User: How can a small helical binder cover exposed hydrophobic side chains while accommodating the charged residues around them? That is the problem at this largely helical site on a CBS domain-containing protein from Pyrodictium.

Target: MSCVECIDSYVAGDIMTSSLVTVKPSDSIRVAAKRMSEKNVGSVLVVDNHGNLVGILTERDLVRIVAEGVDPDTPVEKVMTRKLVTAEPGESLVGILCKMLRHNIRHVPVVMDRKPVGIISMRDLVRIEAAEQQLCVPG

Starting 80-residue minibinder: SEEIKEKVREDVKSMREKMVELFAKLRSGDGNREEVLKELRELLLEILEVYHDNKKYFTDGQKRIFRQMIHAIVKVLAKN

Folding the sequences together gives this model.
């Protein structure tokens, strides 16, 4: 019995964070960064007035934005990632890890009908792997 | 069969050696950091594929080695 076997049995809905941290497209980078800090999360989802997921902004993006000298009062819609790699609630964690690897991303929103219902980070996968090592010990 | 078990043993050794090499490059700062991270992502994809395709032939020890490699690489990638 291995950790890989345990991770194979989970789907996004089992482990995703459903208490989402969001901003509106018109909110500033400053607001987004403040929310990441206050909520201790590595990304925020950009959600429009209809509740549709339209972008993501991550800590990695913020590092690049600061390095490029972008005005922190710039709306997030001008700097956010729009070509989203997402998952459905029934998608396997191994499949989600593969998406992260292939697209060089560390956060994958979980979406139903264009609405964000959760998010999974690579840090979440590290934590699950560590916890399962304690639970998946061979007899 | 024995052919599959030998192939698995060779793959595990090769993958582990590559992982150690790439971790050493990251620690020392040798080479292009983004290229090393890309190689780690590609290695992890290969590890997952080999495990998925052959897991019924693995000993408990081999499963543990795969698990340790996956954990180590994901942990590095999560920080970078």
């Amino acid at each position: 019995m291995s950790c890989v076997e345990c991770i194979d049995s989970y789907v996004a809905g089992d482990i995703m964070t459903s208490s989402l941290v969001t901003v509106k497209p018109s909110d500033s980078i400053r607001v987004a960064a403040k929310r990441m800090s206050e909520k201790n999360v590595g990304s925020v989802l950009v959600v429009d007035n209809h509740g549709n997921l339209v972008g993501i902004l991550t800590e990695r993006d913020l590092v690049r934005i600061v390095a490029e000298g972008v005005d922190p009062d710039t709306p997030v819609e001008k700097v956010m990632t729009r070509k989203l790699v997402t998952a459905e609630p029934g998608e396997s964690l191994v499949g989600i890890l593969c998406k992260m690897l292939r697209h060089n991303i560390r956060h994958v929103p979980v979406v139903m009908d264009r609405k964000p219902v959760g998010i999974i980070s690579m840090r979440d996968l590290v934590r699950i792997e560590a916890a399962e090592q304690q639970l998946c010990v061979p007899g | 069969s024995e052919e599959i078990k030998e192939k698995v043993r060779e793959d595990v050794k090769s993958m582990r050696e590559k992982m150690v090499e790439l971790f050493a490059k990251l620690r020392s700062g040798d080479g292009n950091r983004e290229e090393v991270l890309k190689e780690l992502r590609e290695l992890l994809l290969e590890i997952l594929e080999v495990y998925h395709d052959n897991k019924k032939y693995f000993t408990d020890g081999q499963k543990r080695i795969f698990r340790q490699m996956i954990h180590a690489i994901v942990k590095v990638l999560a920080k970078n």

Model: The binder lays its second and third helices across the site, where leucines, valines and a methionine lie beside arginines and acidic residues. All structures and binding outcomes here are computed predictions, not laboratory measurements.

User: On the binder's second helix, Arg41 rests against target Leu101 and hydrogen-bonds to Asn104, while Leu48 meets target Leu97. Is a candidate with Arg41Gln and Leu48Ile worth pursuing for binding?

Model: No, it is predicted to bind far worse than the start. No reliable bound arrangement emerges, so contacts cannot explain the loss or assign it to either substitution.

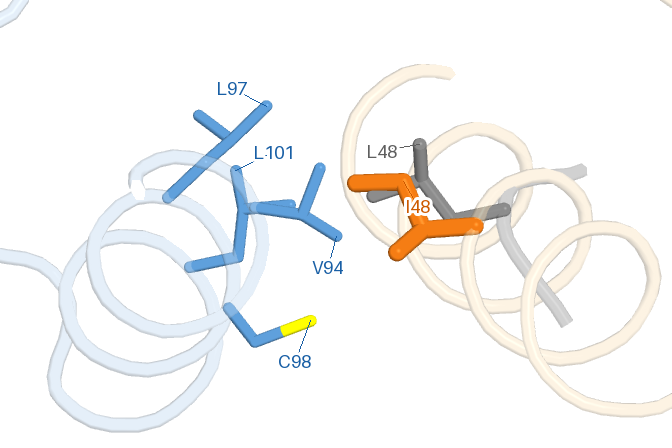
Leu48Ile, with the old side chain gray and the new one orange, beside target Val94, Leu97, Cys98 and Leu101 in blue. Here and below, any dashes link polar atoms that lie close in one sampled model; a bond that most other predictions lack is treated as absent in the text.

User: Binder Arg67, on the third helix, touches target Cys3 and Gln133, and the terminal Asn80 has a backbone hydrogen bond to target Arg106. Do Arg67Gln and Asn80Gln hurt binding?

Model: No, predicted binding is essentially unchanged, and the start remains the current lead. Gln67 only grazes target Gln133, while Gln80 keeps the hydrogen bond, presumably because a backbone interaction depends little on the side chain.

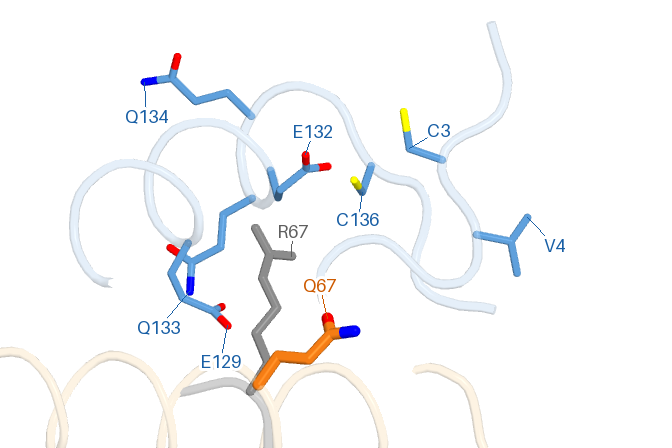
Arg67Gln near target Cys3, Val4, Glu129 and Gln133.

User: Leu77 and Ala78 end the binder's third helix, both against target Met122. Would Leu77Ile and Ala78Val tighten or loosen the grip?

Model: Loosen it, by prediction. Both still meet target Met122 and form backbone hydrogen bonds to Arg106, and Val78 reaches target Arg123, but binder Arg67 loses target Gln133. Isoleucine and valine branch close to the backbone, which may suit this helix poorly.

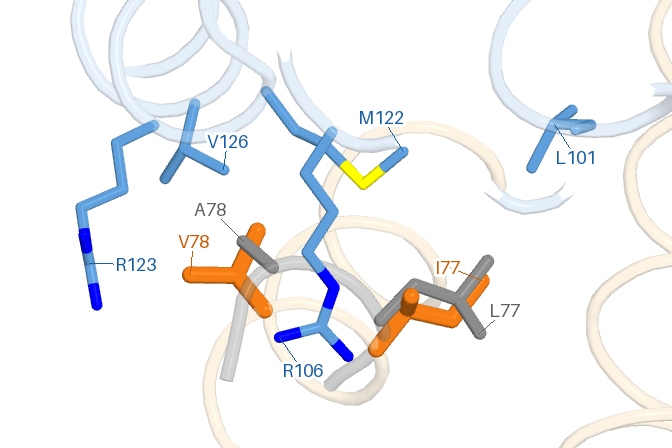
Leu77Ile and Ala78Val with target Arg106, Met122 and Arg123.

User: Binder Lys63, early in the third helix, touches target Ser2 and forms a salt bridge with Glu5. Is Lys63Gln worth pursuing alongside Leu77Phe, at the contact with target Met122?

Model: No, this candidate is expected to bind far worse, and its placement on the target is uncertain. An aromatic ring might crowd position 77, but there are no dependable contacts to confirm that.

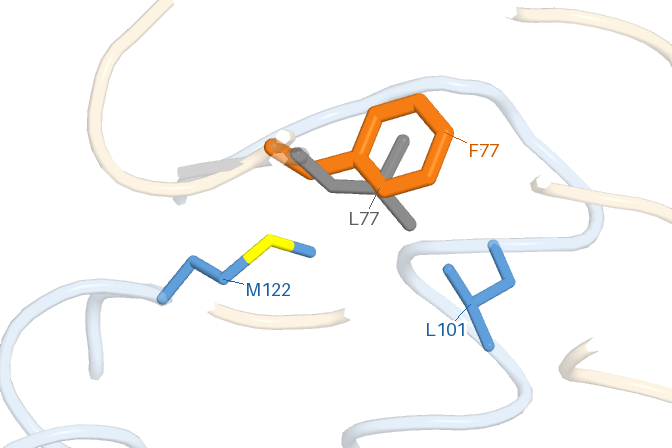
Leu77Phe beside target Leu101 and Met122.

User: Does binding suffer with Leu48Val and Lys63Val, which replace the leucine on target Leu97 and the lysine paired with target Glu5?

Model: Yes, predicted binding suffers badly. Val48 merely brushes target Val94, Leu97 and Cys98, Val63 settles against target Val4, and binder Arg67 loses target Gln133. Valine seems too short for position 48, though its effect is not isolated.

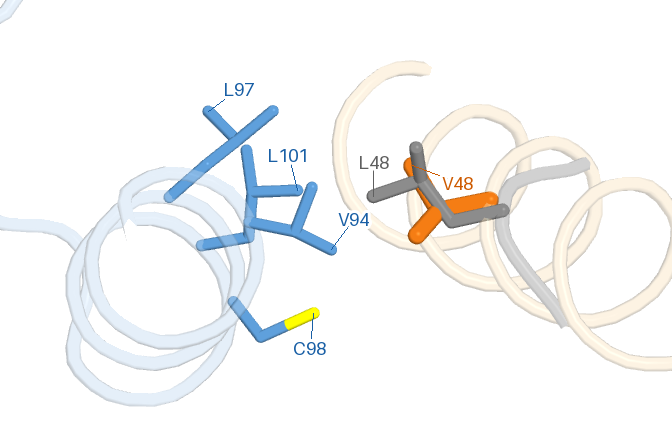
Leu48Val facing target Val94, Leu97, Cys98 and Leu101.

User: On the binder's third helix, Lys75 skims target Val126 and Leu77 lies against target Met122. Would Lys75Ser with Leu77Thr strengthen or weaken the hold?

Model: Weaken it greatly, the prediction says, leaving no trustworthy picture of the complex. Two small polar side chains plausibly offer too little cover for this hydrophobic patch.

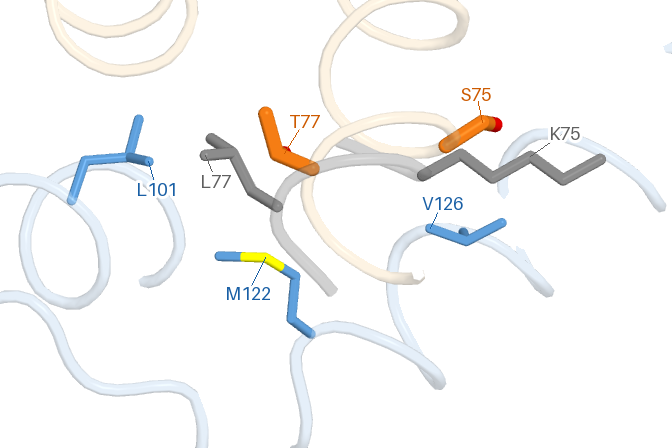
Lys75Ser and Leu77Thr near target Leu101, Met122 and Val126.

User: Binder Arg41 and Leu44, a helical turn apart, share target Leu101, and the arginine also engages target Asn104. Is Arg41Gln with Leu44Met worth pursuing?

Model: No, modelled binding is far worse. Both still touch target Leu101, and Gln41 hydrogen-bonds to its backbone, but no longer reaches Asn104. Binder Leu77 also leaves target Met122. These losses apparently outweigh new contacts from binder Leu48 to target Cys98 and binder Tyr51 to target Asp8.

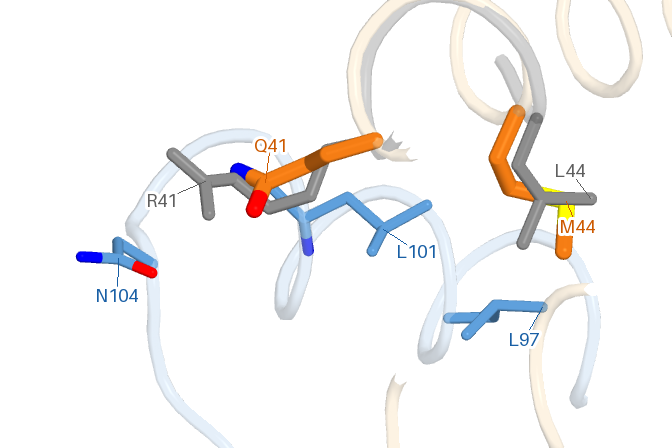
Arg41Gln and Leu44Met with target Leu97, Leu101 and Asn104.

User: Leu45, on the binder's second helix, nestles among target Cys98, Leu101 and Arg102. Does Leu45Val hurt binding when combined with Asn80Gln, at the backbone link to target Arg106?

Model: Yes, it is predicted to hurt severely, with no convincing bound structure. Since Asn80Gln is tolerated in an earlier candidate, the shortened side chain at 45 is the likelier cause.

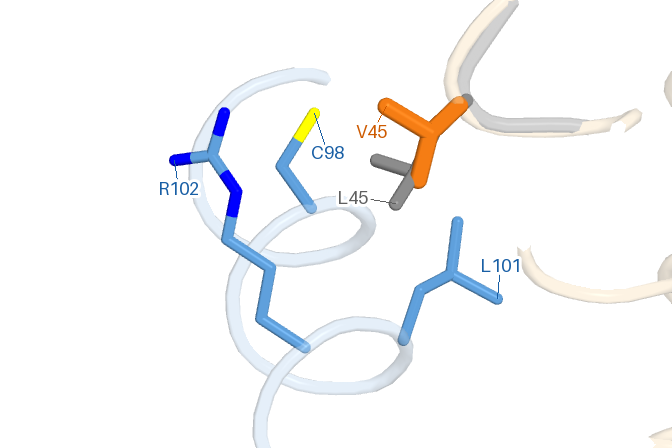
Leu45Val beside target Cys98, Leu101 and Arg102.

User: Binder His71, midway along the third helix, touches target Glu129 and Ala130, while Lys63 meets target Ser2 and Glu5. Would Lys63Leu and His71Phe tighten or loosen the grip?

Model: Tighten it, according to the prediction, and this candidate becomes the current lead. Leu63 lies against target Ser2 and Val4, and Phe71 against target Ile7 and Glu129. Binder Tyr51 gains a hydrogen bond to target Asp8, although binder Val74 loses target Met122. Added hydrophobic burial probably repays the lost salt bridge, but neither substitution can take the credit alone.

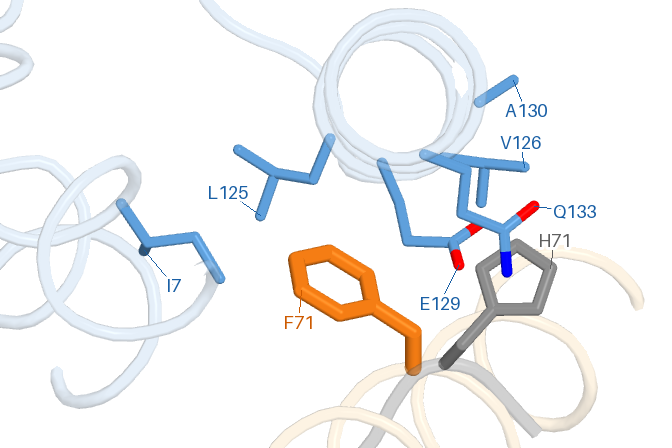
His71Phe among target Ile7, Leu125, Glu129 and Ala130.

User: Binder Tyr51, on the second helix, now touches and hydrogen-bonds to target Asp8 and the Val4 backbone. Is Tyr51Lys worth pursuing with Leu45Val, at the contact with target Cys98, Leu101 and Arg102?

Model: No, it is expected to bind worse than the current lead. Val45 retains only target Leu101. Salt bridges form from Lys51 to target Asp8 and from binder Glu49 to target Arg102, but seemingly cannot replace the lost packing.

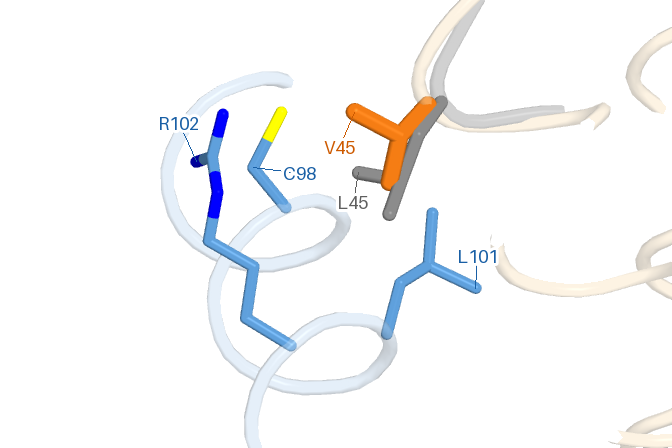
Leu45Val with target Cys98, Leu101 and Arg102.

User: In the current lead, Leu44 touches target Leu97 and Leu101, and Val74, on the third helix, also touches target Leu97. Do Leu44Gly and Val74Leu hurt binding?

Model: No, they are predicted to help, and both join the current lead. Gly44 hardly reaches target Leu101, but Leu74 spans target Leu97 and Met122, and binder Phe71 gains target Leu125. The longer side chain at 74 likely fills the interface better. Whether glycine makes room or is simply tolerated remains unresolved.

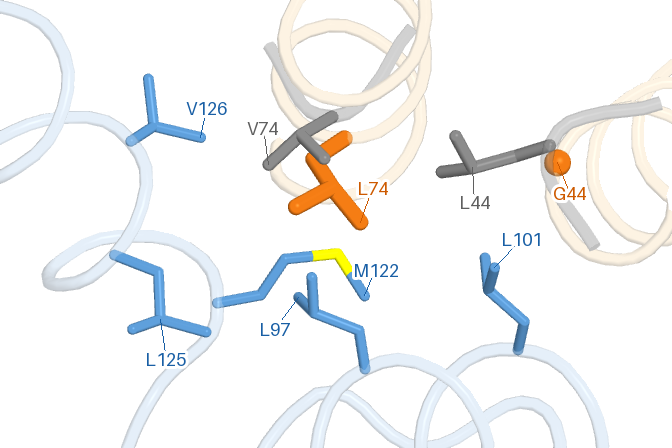
Leu44Gly and Val74Leu near target Leu97, Leu101, Met122 and Leu125.

User: Binder Arg41 still engages target Leu101 and Asn104, while Asp60, on the third helix, grazes target Ser2. Would Arg41His and Asp60Val tighten or loosen the grip?

Model: Loosen it sharply, in the prediction. His41 keeps the arginine's partners and hydrogen bond, and Val60 has no lasting contact. The backbone bond to target Arg106 shifts from binder Ala78 to Leu77, and binder Glu49 pairs with target Arg102. These changes do not explain so large a loss.

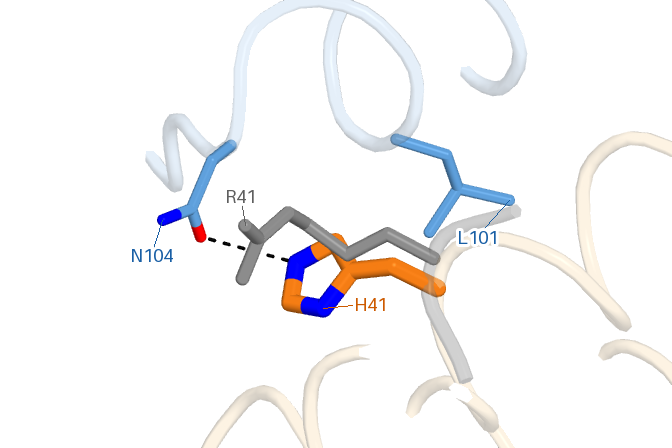
Arg41His beside target Leu101 and Asn104.

User: Glu17, on the binder's first helix, has no regular partner on the target, whereas Tyr51 touches target Ile7 and hydrogen-bonds to Asp8. Is Glu17Ala with Tyr51Phe worth pursuing?

Model: Not for binding, which is computed to be about the same, so the current lead stays. Phe51 rests on target Val4 and Asp8, and binder Arg67 gains packing against target Cys3. The ring may matter more than its hydroxyl.

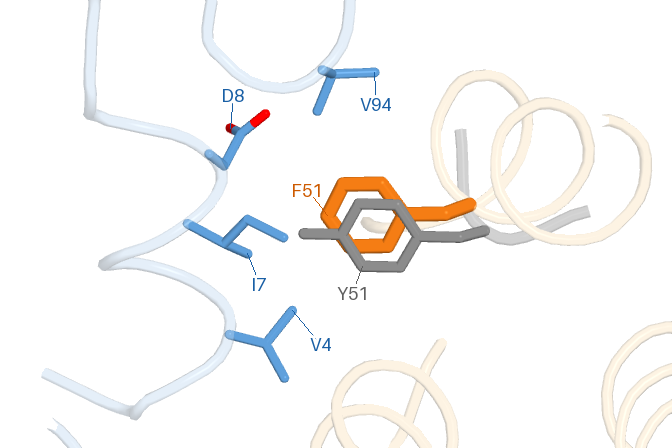
Tyr51Phe among target Val4, Ile7, Asp8 and Val94.

User: Does Tyr51Phe, removing that same bond to target Asp8, hurt when paired with Val20Ile, at another first-helix position without a consistent target contact?

Model: No, expected binding is essentially unchanged, and neither is kept. Ile20 stays out of the interface and Phe51 leans on target Asp8, again suggesting that the hydrogen bond is dispensable.

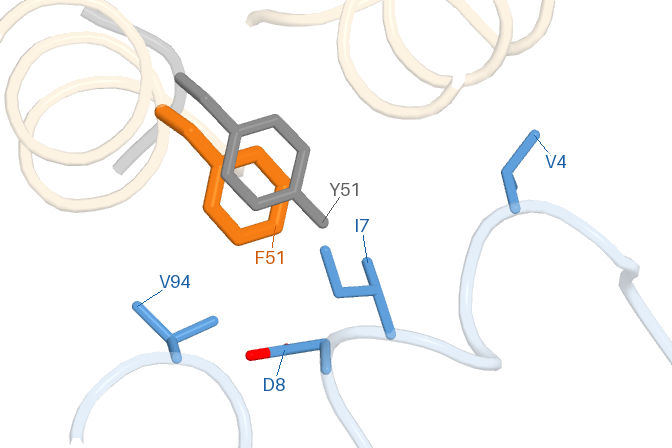
Tyr51Phe near target Val4, Ile7, Asp8 and Val94.

User: With binder Arg41 on target Leu101 and Asn104, and binder Leu63 on target Val4, would Arg41Lys and Leu63Met strengthen or weaken the hold?

Model: Weaken it, by prediction. Met63 keeps target Val4, and Lys41 still hydrogen-bonds to target Asn104 but loses Leu101. Binder Leu77 also slips off target Met122. Positive charge alone may be insufficient at 41, although the methionine could contribute to the loss.

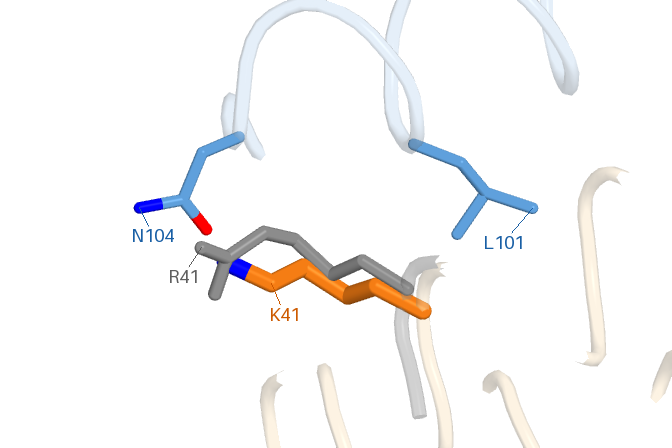
Arg41Lys with target Leu101 and Asn104.

User: On the binder's third helix, Asp60 and Gln68 make only glancing contact with target Ser2 and Gln133, respectively. Is Asp60Arg with Gln68Asp worth pursuing?

Model: Not for binding, which is predicted to stay level, so neither is adopted. Arg60 reaches target Val4, while Asp68 sits near the likewise negative target Glu129. Packing and repulsion may cancel, or both positions may matter little.

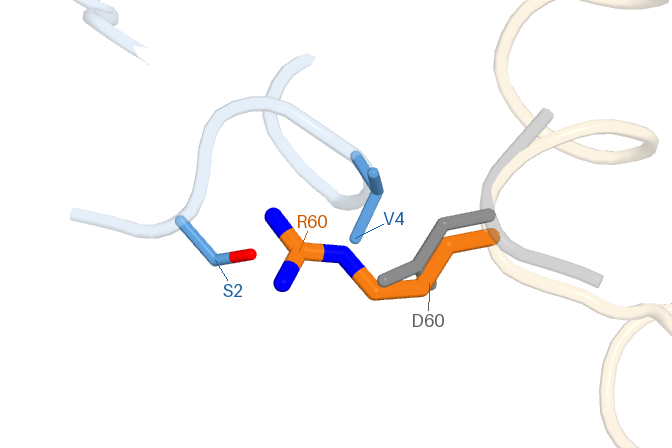
Asp60Arg beside target Ser2 and Val4.

User: Which design comes out best overall?

Model: The one carrying Leu44Gly, Lys63Leu, His71Phe and Val74Leu. It is predicted to bind far better than the start, with a confidently modelled interface.

Final sequence: SEEIKEKVREDVKSMREKMVELFAKLRSGDGNREEVLKELRELGLEILEVYHDNKKYFTDGQLRIFRQMIFAILKVLAKN

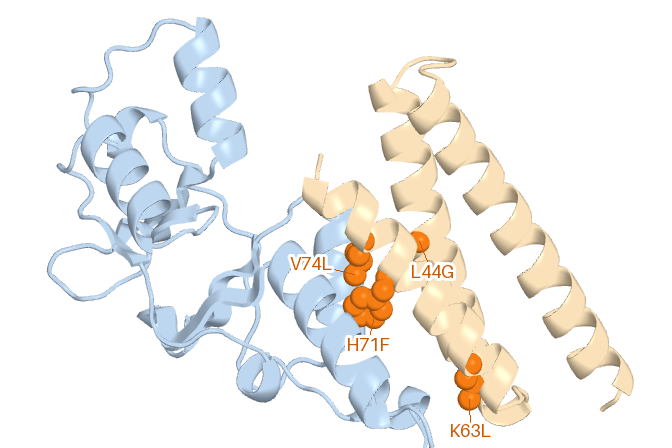
The final complex, with the target pale blue, the binder pale orange and side chains differing from the start as orange spheres.

User: What does this target want from a binder?

Model: The predictions favor broad hydrophobic coverage. On the binder's second helix, that means leucines at 45 and 48 over target Leu97, Cys98 and Leu101, plus an aromatic ring at 51. On the third, it means Leu63 on target Val4, Phe71 between target Ile7 and Leu125, Leu74 across target Leu97 and Met122, and Leu77 with a small Ala78 against that methionine.

Around this patch, they favor arginine at 41, which both covers target Leu101 and hydrogen-bonds to Asn104. The final model also has salt bridges from binder Lys55 to target Asp8 and binder Arg67 to target Glu129, and backbone hydrogen bonds from the binder's end to target Arg106.

They disfavor replacing binder Arg41 or Leu77, putting beta-branched residues at 45 or 48, and trading the ring at 51 for a charge. Because the substitutions all come in pairs, these preferences for single positions remain inferences.